Tuning a nanobody loop against an ORF6C domain

The target, an ORF6C domain-containing protein from an Anaerolineales bacterium: MDSIEQRLSPRESVTPDQASQISQAVKTVAIALGKQTQRSEFGAVYGELYRKFGITSYKLMPASRFKESMQFLTEWYRSLTGSDEIPF

The starting binder, a 124-residue nanobody numbered sequentially along its chain: QVQLVESGGGLVQTGDSLRLSCAASGRTSSIRMMGWFRQAPGKERELVAAIDVSDGTTYYADFAKGRFTISRDNAKNMLYLRMSSLKPEDTAVYYCAARRYPSRYLGSYFFLYWGQGTQVTVSS

The two are predicted to dock like this:
């Protein structure tokens, strides 16, 4: 598979700034989850994000679903910490 | 810390009923939602039912609607799952789970605390 096919998705993917926001949110959620499970959870959080949004990379998140993806990660963080202060 | 201990599993026959119990201990005042999950061999852990601790609102997976009832005794910190009309496909390890914050997302990764599970086996 070449890089052109990734760029020719039927719907526009998130911008680099949006992709950075997604990855930072994933990292934050994974750290919070890992504090409870006492193991690294980065793969689990990325995997769940990919399954929910039907993507193989966070950079391929449809731009139209960016807000939904951030809400998903925000609510995940709240469920783990009980905090309304979202650090991403 | 919250500890969760399930009980009430066992071997039953198709059509039987069974009641699972989950005793919660520790910092139970921090719990906002509780639920039951199940995992059959070779399958992913899936939601069965959940309950909001504060207002008692319940949520059910489609396969559980009409057959299973989740309930909670706040005074005893007990969570229950009454299962009726059991089928062989209900065979699984059943887990009690809890978390600190209400959310519309009920996937297993949204729950912090887990019991060790209780086996339910439904024979034909």
């Amino acid at each position: 598979m070449d890089s052109i096919e990734q760029r020719l998705s039927p719907r526009e993917s998130v911008t680099p700034d949006q992709a950075s926001q997604i990855s930072q949110a994933v990292k934050t959620v994974a750290i919070a989850l890992g504090k409870q499970t006492q193991r690294s959870e980065f793969g689990a959080v990325y995997g769940e994000l990919y399954r929910k949004f039907g993507i193989t990379s966070y950079k391929l998140m449809p731009a139209s679903r960016f807000k939904e993806s951030m809400q998903f990660l925000t609510e995940w963080y709240r469920s783990l910490t009980g905090s309304d202060e979202i650090p991403f | 810390q919250v500890q969760l201990v399930e009980s009430g599993g066992g071997l039953v026959q198709t059509g039987d009923s069974l009641r699972l119990s989950c005793a919660a201990s520790g910092r139970t005042s921090s719990i906002r939602m509780m639920g039951w999950f199940r995992q059959a061999p070779g399958k992913e852990r899936e939601l069965v039912a959940a309950i909001d601790v504060s207002d008692g609102t319940t949520y059910y997976a489609d396969f559980a609607k009409g057959r299973f009832t989740i309930s909670r005794d706040n005074a005893k910190n007990m969570l229950y799952l009454r299962m009726s009309s059991l089928k062989p496909e209900d065979t699984a390890v059943y887990y009690c789970a809890a978390r600190r914050y209400p959310s519309r997302y009920l996937g297993s990764y949204f729950f912090l605390y887990w019991g060790q599970g209780t086996q339910v086996t439904v024979s034909s």

The site is mostly helical, and the binder reaches it with CDR3. Binder Y109 lies against the target's L33, A44, E48 and W76, and binder F110 against its F72, E75, W76 and S79. Around them, the binder's Y101, S103, Y105 and L112 meet target residues including R78, E75, K52 and L80.

Every complex here is a computer model, and every binding outcome is a prediction drawn from such models. Each round makes substitutions in the baseline, the best binder so far, and all are in CDR3 unless noted.

Binder Y101 rests against the target's R78, and L112 against its Q36 and L80. Are Y101D and L112I together likely to reinforce the interaction? No, they are predicted to undermine it, and the starting design stays. The variant has no reliable pose from which to read contacts. Losing the ring beside R78 or reshaping the side chain beside L80 could be responsible, but the pair cannot separate these effects.

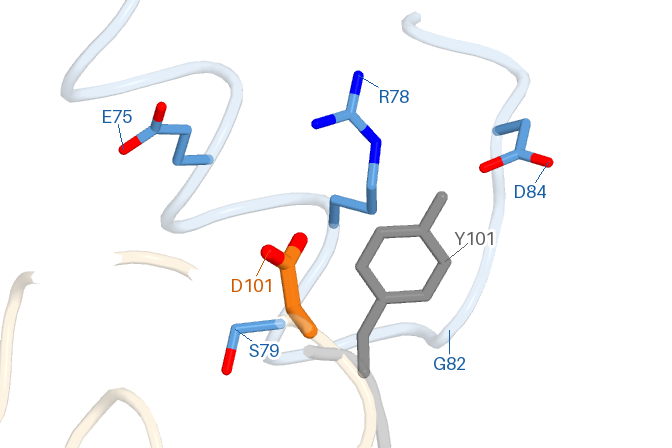
Y101D near the target's E75, R78, S79 and D84, with the old side chain gray, the new one orange and target residues blue. Each close-up shows one of several predicted models, with close polar atoms joined by dashes; the text goes by what most predictions agree on, which may be fewer bonds.

Binder Y113 only grazes the target's Q36. Which way does affinity move with Y113I? Downward, in the prediction, and the model cannot place the variant with confidence. So faint a contact does not explain the loss. The tyrosine may instead support the base of the loop.

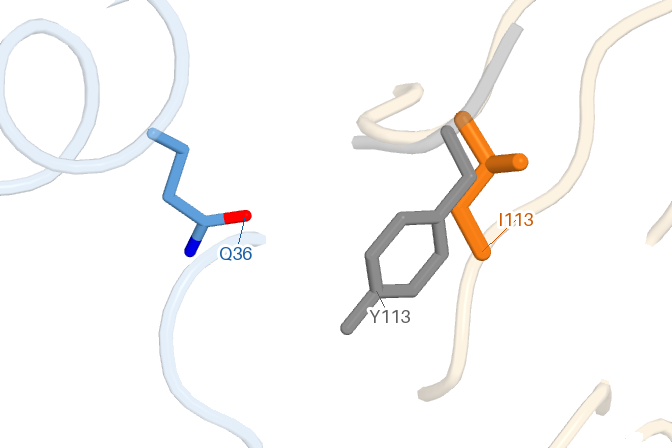
Y113I beside the target's Q36.

Binder R99 brushes the target's S79, and R104 its Q71 and E75. Are R99T and R104Y worth making? Probably not, since binding is predicted to fall, with no dependable pose. Together they remove positive charge near a site bearing several glutamates, which may matter, though neither substitution can be blamed individually.

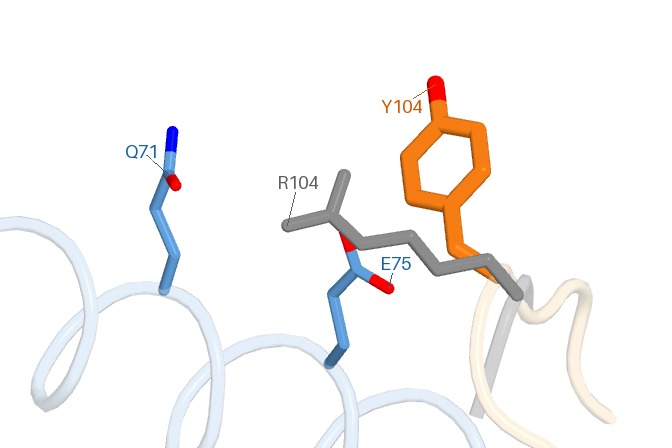
R104Y, laid onto the baseline's pose, near the target's Q71 and E75.

Binder F110 lies against the target's F72, E75, W76 and S79, with a backbone hydrogen bond to S79. Does F110L undermine what the baseline does well? Yes, predicted binding weakens and the pose becomes uncertain. Leucine is still hydrophobic, but it probably cannot replace a flat ring against the aromatic F72 and W76.

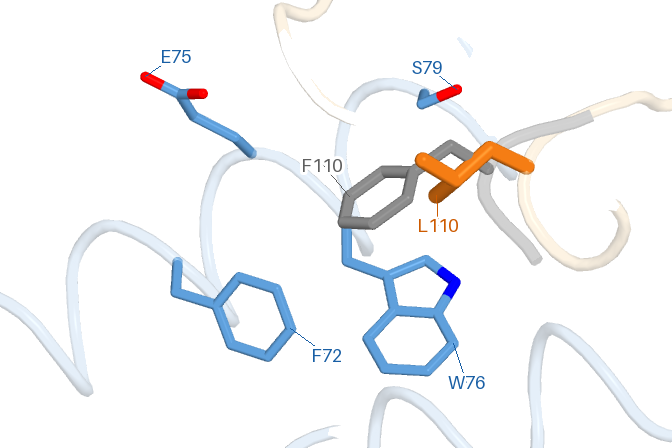
F110L among the target's F72, E75, W76 and S79.

Binder R100 makes only glancing contact with the target's S79, T81 and G82. Is R100H likely to reinforce the interaction? Yes, a gain is predicted, and this becomes the baseline. H100 settles against G82, where a helix gives way to a loop. Glycine leaves the backbone exposed, and a compact ring may sit there more steadily than a long, flexible arginine.

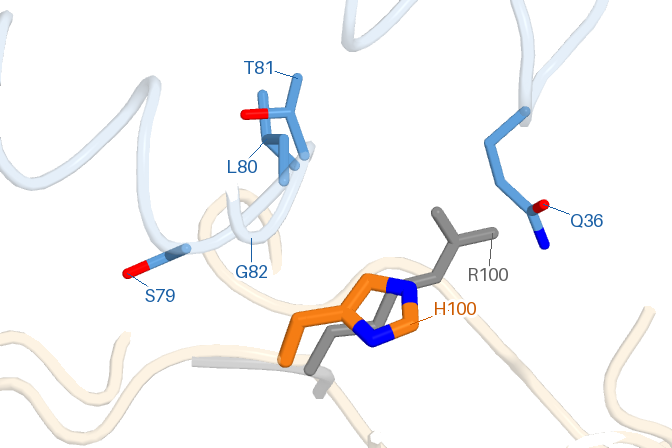
R100H near the target's S79, T81 and G82.

Binder Y109 spans the target's L33, A44, E48 and W76, and has a backbone hydrogen bond to W76. Where does affinity go with Y109A? It is predicted to drop, and no trustworthy pose emerges. A methyl group presumably leaves empty most of the space that the ring fills between these helical residues.

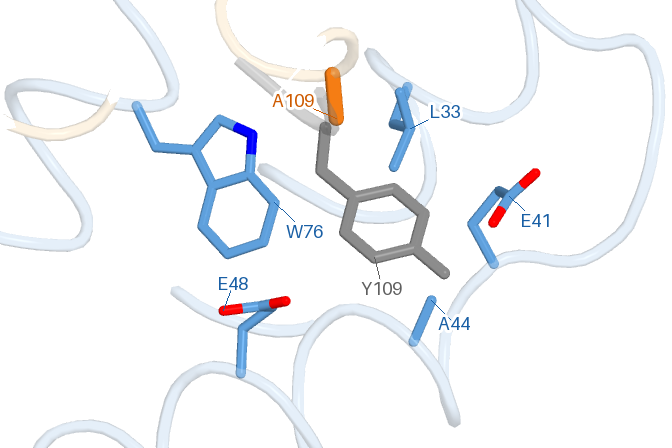
Y109A among the target's L33, A44, E48 and W76.

Binder L112 touches the target's Q36 and L80, and now has a backbone hydrogen bond to Q36. Is L112A worth making? Probably, yes: a large gain is predicted, and it joins R100H in the baseline. A112 keeps only the L80 contact, and binder Y105 loses touch with the target's E75. However, binder H100 now lies against the target's S79 and forms a backbone-to-backbone hydrogen bond with it. The benefit may therefore be indirect, with the loop seating itself differently along the helix end.

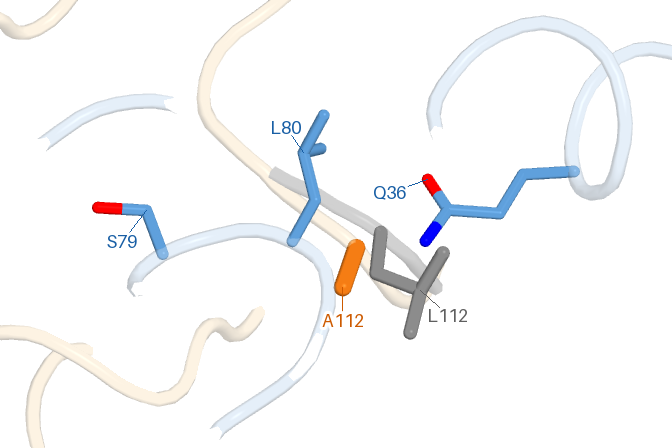
L112A near the target's Q36, S79 and L80.

In this baseline, binder F110 sits against the target's F72 and W76. Does F110V undermine that arrangement? Yes, predicted binding falls sharply, and the variant cannot be placed reliably. Valine is shorter than leucine and branches next to the backbone, so it probably covers even less of the aromatic patch.

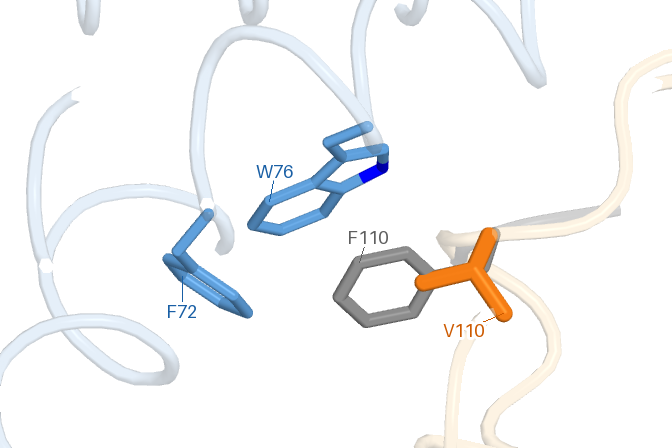
F110V beside the target's F72 and W76.

Binder Y109 still reaches the target's L33, A44, E48 and W76, next to F110 on F72 and W76. Are Y109T and F110L likely to reinforce the interaction? No, they are expected to undermine it severely, leaving no credible pose. Threonine keeps a hydroxyl and leucine stays nonpolar, but both rings around W76 are gone. How the loss divides between them is unknown.

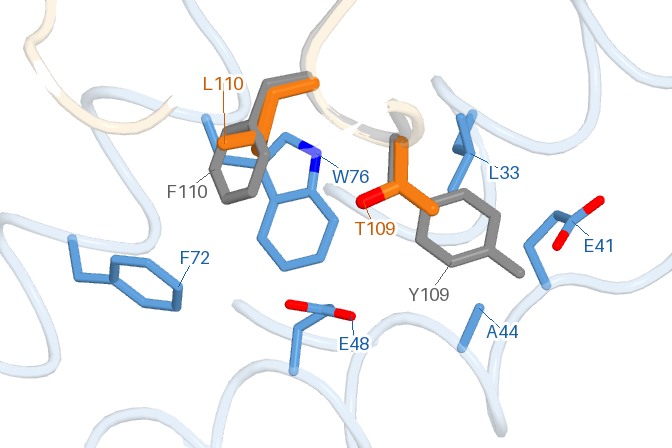
Y109T and F110L, laid onto the baseline's pose, near the target's L33, E48, F72 and W76.

Binder Y101 now lies along the target's E75, R78 and S79, hydrogen bonding to R78. Which way does Y101K move affinity? Upward, by prediction, so the lysine is carried forward. K101 stays against R78, bonds to it backbone to backbone, and forms a salt bridge with the target's D84. Binder Y105 regains the target's E75 and F110 its backbone bond to S79, while H100 loses some contact with S79. A flexible chain may follow this edge better than a ring, though the contacts alone cannot show whether charge matters.

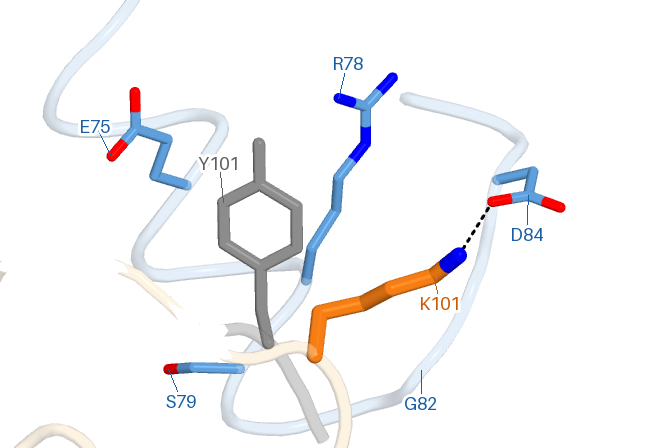
Y101K near the target's E75, R78, S79 and D84.

Binder A112 touches only the target's L80. Is A112I worth making? Not for binding, since no real change is expected, and alanine stays. Isoleucine reaches the target's L33 and Q36 as well as L80. Extra contact is thus not automatically useful, and the cost of fitting the larger group may cancel its benefit.

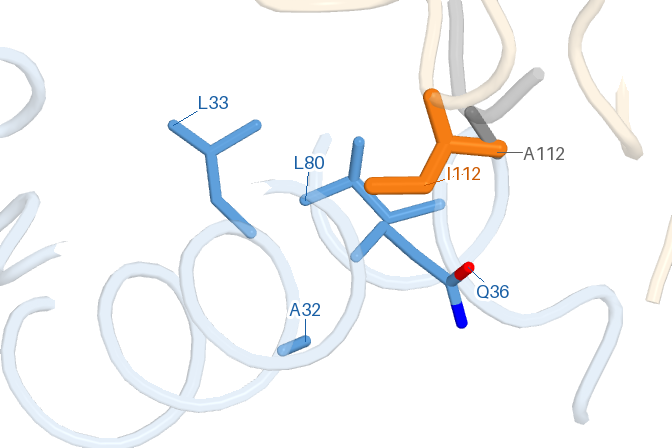
A112I near the target's L33, Q36 and L80.

Neither binder V53, in CDR2, nor G107 has a steady contact with the target. Do V53W and G107S undermine the baseline? No, the variant is predicted to keep pace, and neither substitution is retained. W53 stays clear of the target, S107 just brushes the target's E48, and binder Y105 slips off E75. The interface seems to gain too little to matter.

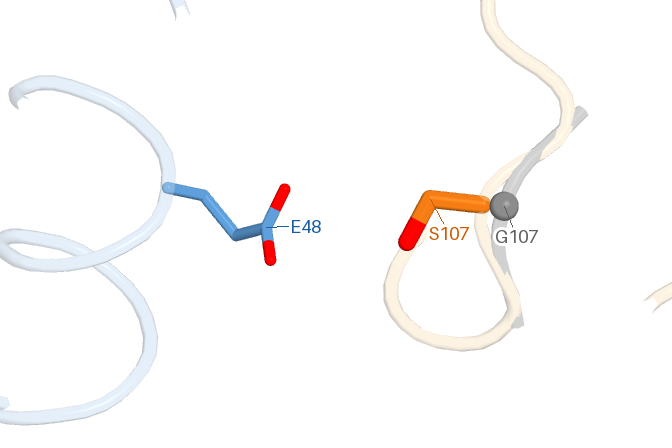
G107S beside the target's E48.

Binder P102, like G107, has no lasting target contact. Are P102A and G107S likely to reinforce the interaction? Yes, stronger binding is predicted, and both enter the baseline. This time S107 hydrogen bonds to the target's E48, while A102 remains out of contact. The target's S79 gains a hydrogen bond from binder R99 and contact with H100 and K101, but loses its bond to the F110 backbone. Binder S103 and Y105 leave the target's E75. Removing proline may let the loop present serine's hydroxyl to the carboxylate, but neither substitution is tested alone, so the credit belongs to the pair.

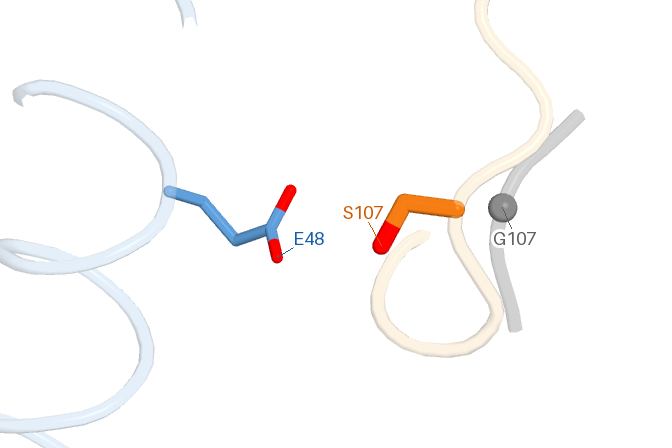
G107S and the target's E48.

Binder K101 now rests on the target's R78 and S79, without its earlier salt bridge. Which way does affinity move with K101E? Nowhere, as far as the prediction shows, so lysine stays. E101 keeps those contacts and adds a backbone hydrogen bond to S79. Since reversing the charge makes so little difference, this position probably benefits more from a long, flexible side chain than from a particular charge.

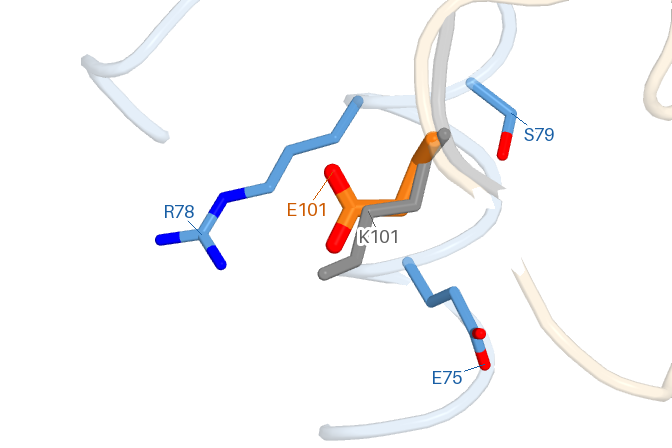
K101E near the target's E75, R78 and S79.

Binder A112 continues to meet the target's L80. Is A112V worth making? Probably not, as binding is predicted to fall. V112 adds contact and a backbone hydrogen bond with the target's Q36, and the binder gains contacts with G82 and E75. Yet the hydrogen bonds from binder R99 to target S79 and from binder Y105 to target E48 disappear, as does the K101 contact with S79. The loop seems to shift unfavorably. Size alone cannot explain this, because the larger isoleucine was tolerated in an earlier baseline.

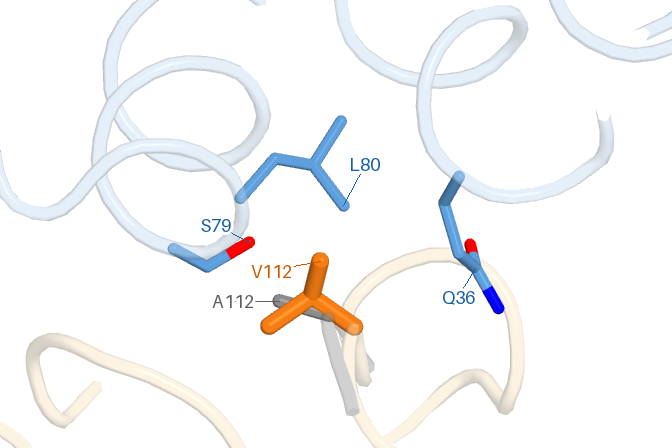
A112V near the target's Q36, S79 and L80.

Binder Y109 remains against the target's L33, A44, E48 and W76. Does Y109D undermine the baseline? Yes, and the predicted loss is large. D109 keeps L33, W76 and the backbone bond, but gives up A44 and puts a negative charge near E48. Binder R104 also comes close to the target's like-charged K52, and the R99 and Y105 hydrogen bonds are lost. Repulsion probably compounds the loss of ring surface already seen with alanine.

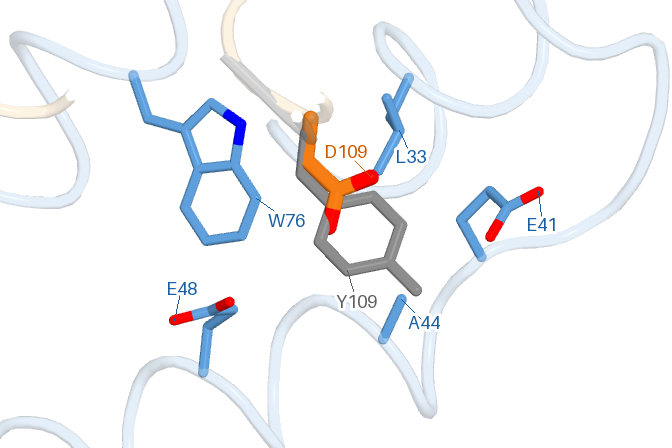
Y109D among the target's L33, A44, E48 and W76.

Binder F110 currently touches the target's F72, W76 and S79. Is F110H likely to reinforce the interaction? No, it is predicted to weaken it. H110 stays against F72 and W76, hydrogen bonds to the target's E48, and has a backbone bond to S79. Binder Y105 gains contact with E48, but Y109 loses it, and R99 no longer bonds to S79. A smaller, polar ring apparently suits this nonpolar patch less well, despite its new bonds.

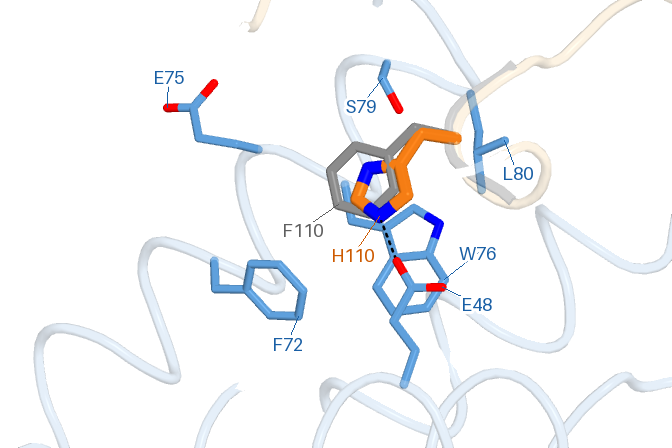
F110H near the target's E48, F72, W76 and S79.

Binder Y109 and F110 flank the target's W76, the former also reaching L33, A44 and E48, and the latter F72 and S79. Which way does affinity move with Y109F and F110L? Steeply downward in the prediction, with no convincing pose. F110L was already unfavorable alone, so this result cannot establish whether the hydroxyl of Y109 is needed.

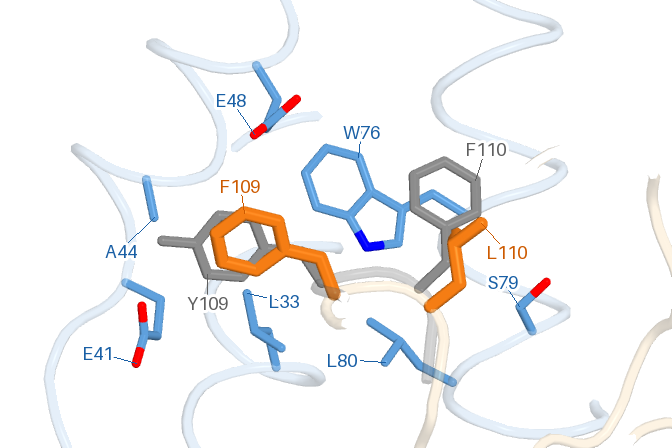
Y109F and F110L near the target's L33, E48, W76 and S79.

The ring of binder F110 covers the target's F72 and W76, next to S79. Is F110Y worth making? Probably not, because a large fall in binding is predicted. Y110 keeps W76 and forms a backbone bond to S79, but loses F72. The R99 and Y105 hydrogen bonds vanish, and binder R104 nears the target's K52. The patch seems to lack room or a polar partner for the added hydroxyl, so the loop is displaced.

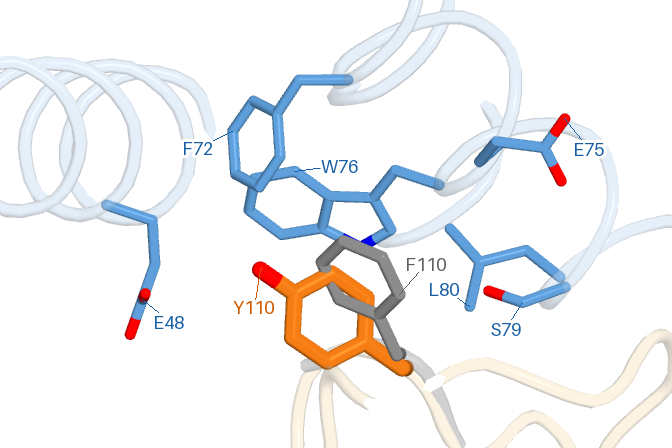
F110Y near the target's E48, F72, W76 and S79.

The best design overall carries R100H, Y101K, P102A, G107S and L112A. It has a confidently modeled interface and is predicted to bind far better than the start.

Its sequence is: QVQLVESGGGLVQTGDSLRLSCAASGRTSSIRMMGWFRQAPGKERELVAAIDVSDGTTYYADFAKGRFTISRDNAKNMLYLRMSSLKPEDTAVYYCAARHKASRYLSSYFFAYWGQGTQVTVSS

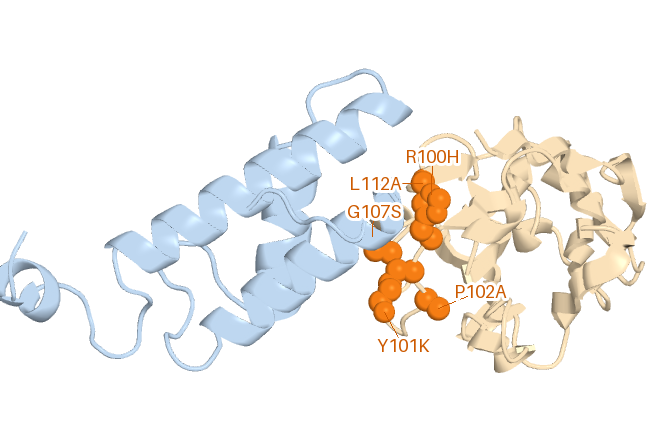
The final complex, with the target pale blue, the binder pale orange and the side chains that differ from the start as orange spheres.

Against this target, the predictions favor an aromatic core: binder Y109 across the target's L33, A44, E48 and W76, and binder F110 against its F72 and W76. Position 110 looks especially exacting, since aliphatic and more polar aromatic replacements all fare worse. Around that core, they favor neutral hydrogen bond donors for the target's E48, supplied by binder Y105 and S107, with the serine accompanied by A102.

Along the target's R78 to G82, the models favor binder R99 bonding to S79, a compact histidine at 100, and a long, flexible side chain of either charge at 101. Alanine suffices at binder position 112, opposite the target's L80. The predictions argue against removing either core ring, placing an acid at 109 near E48, trading binder Y113 for isoleucine, or adding local contacts at the expense of the loop's hydrogen bonds to S79 and E48.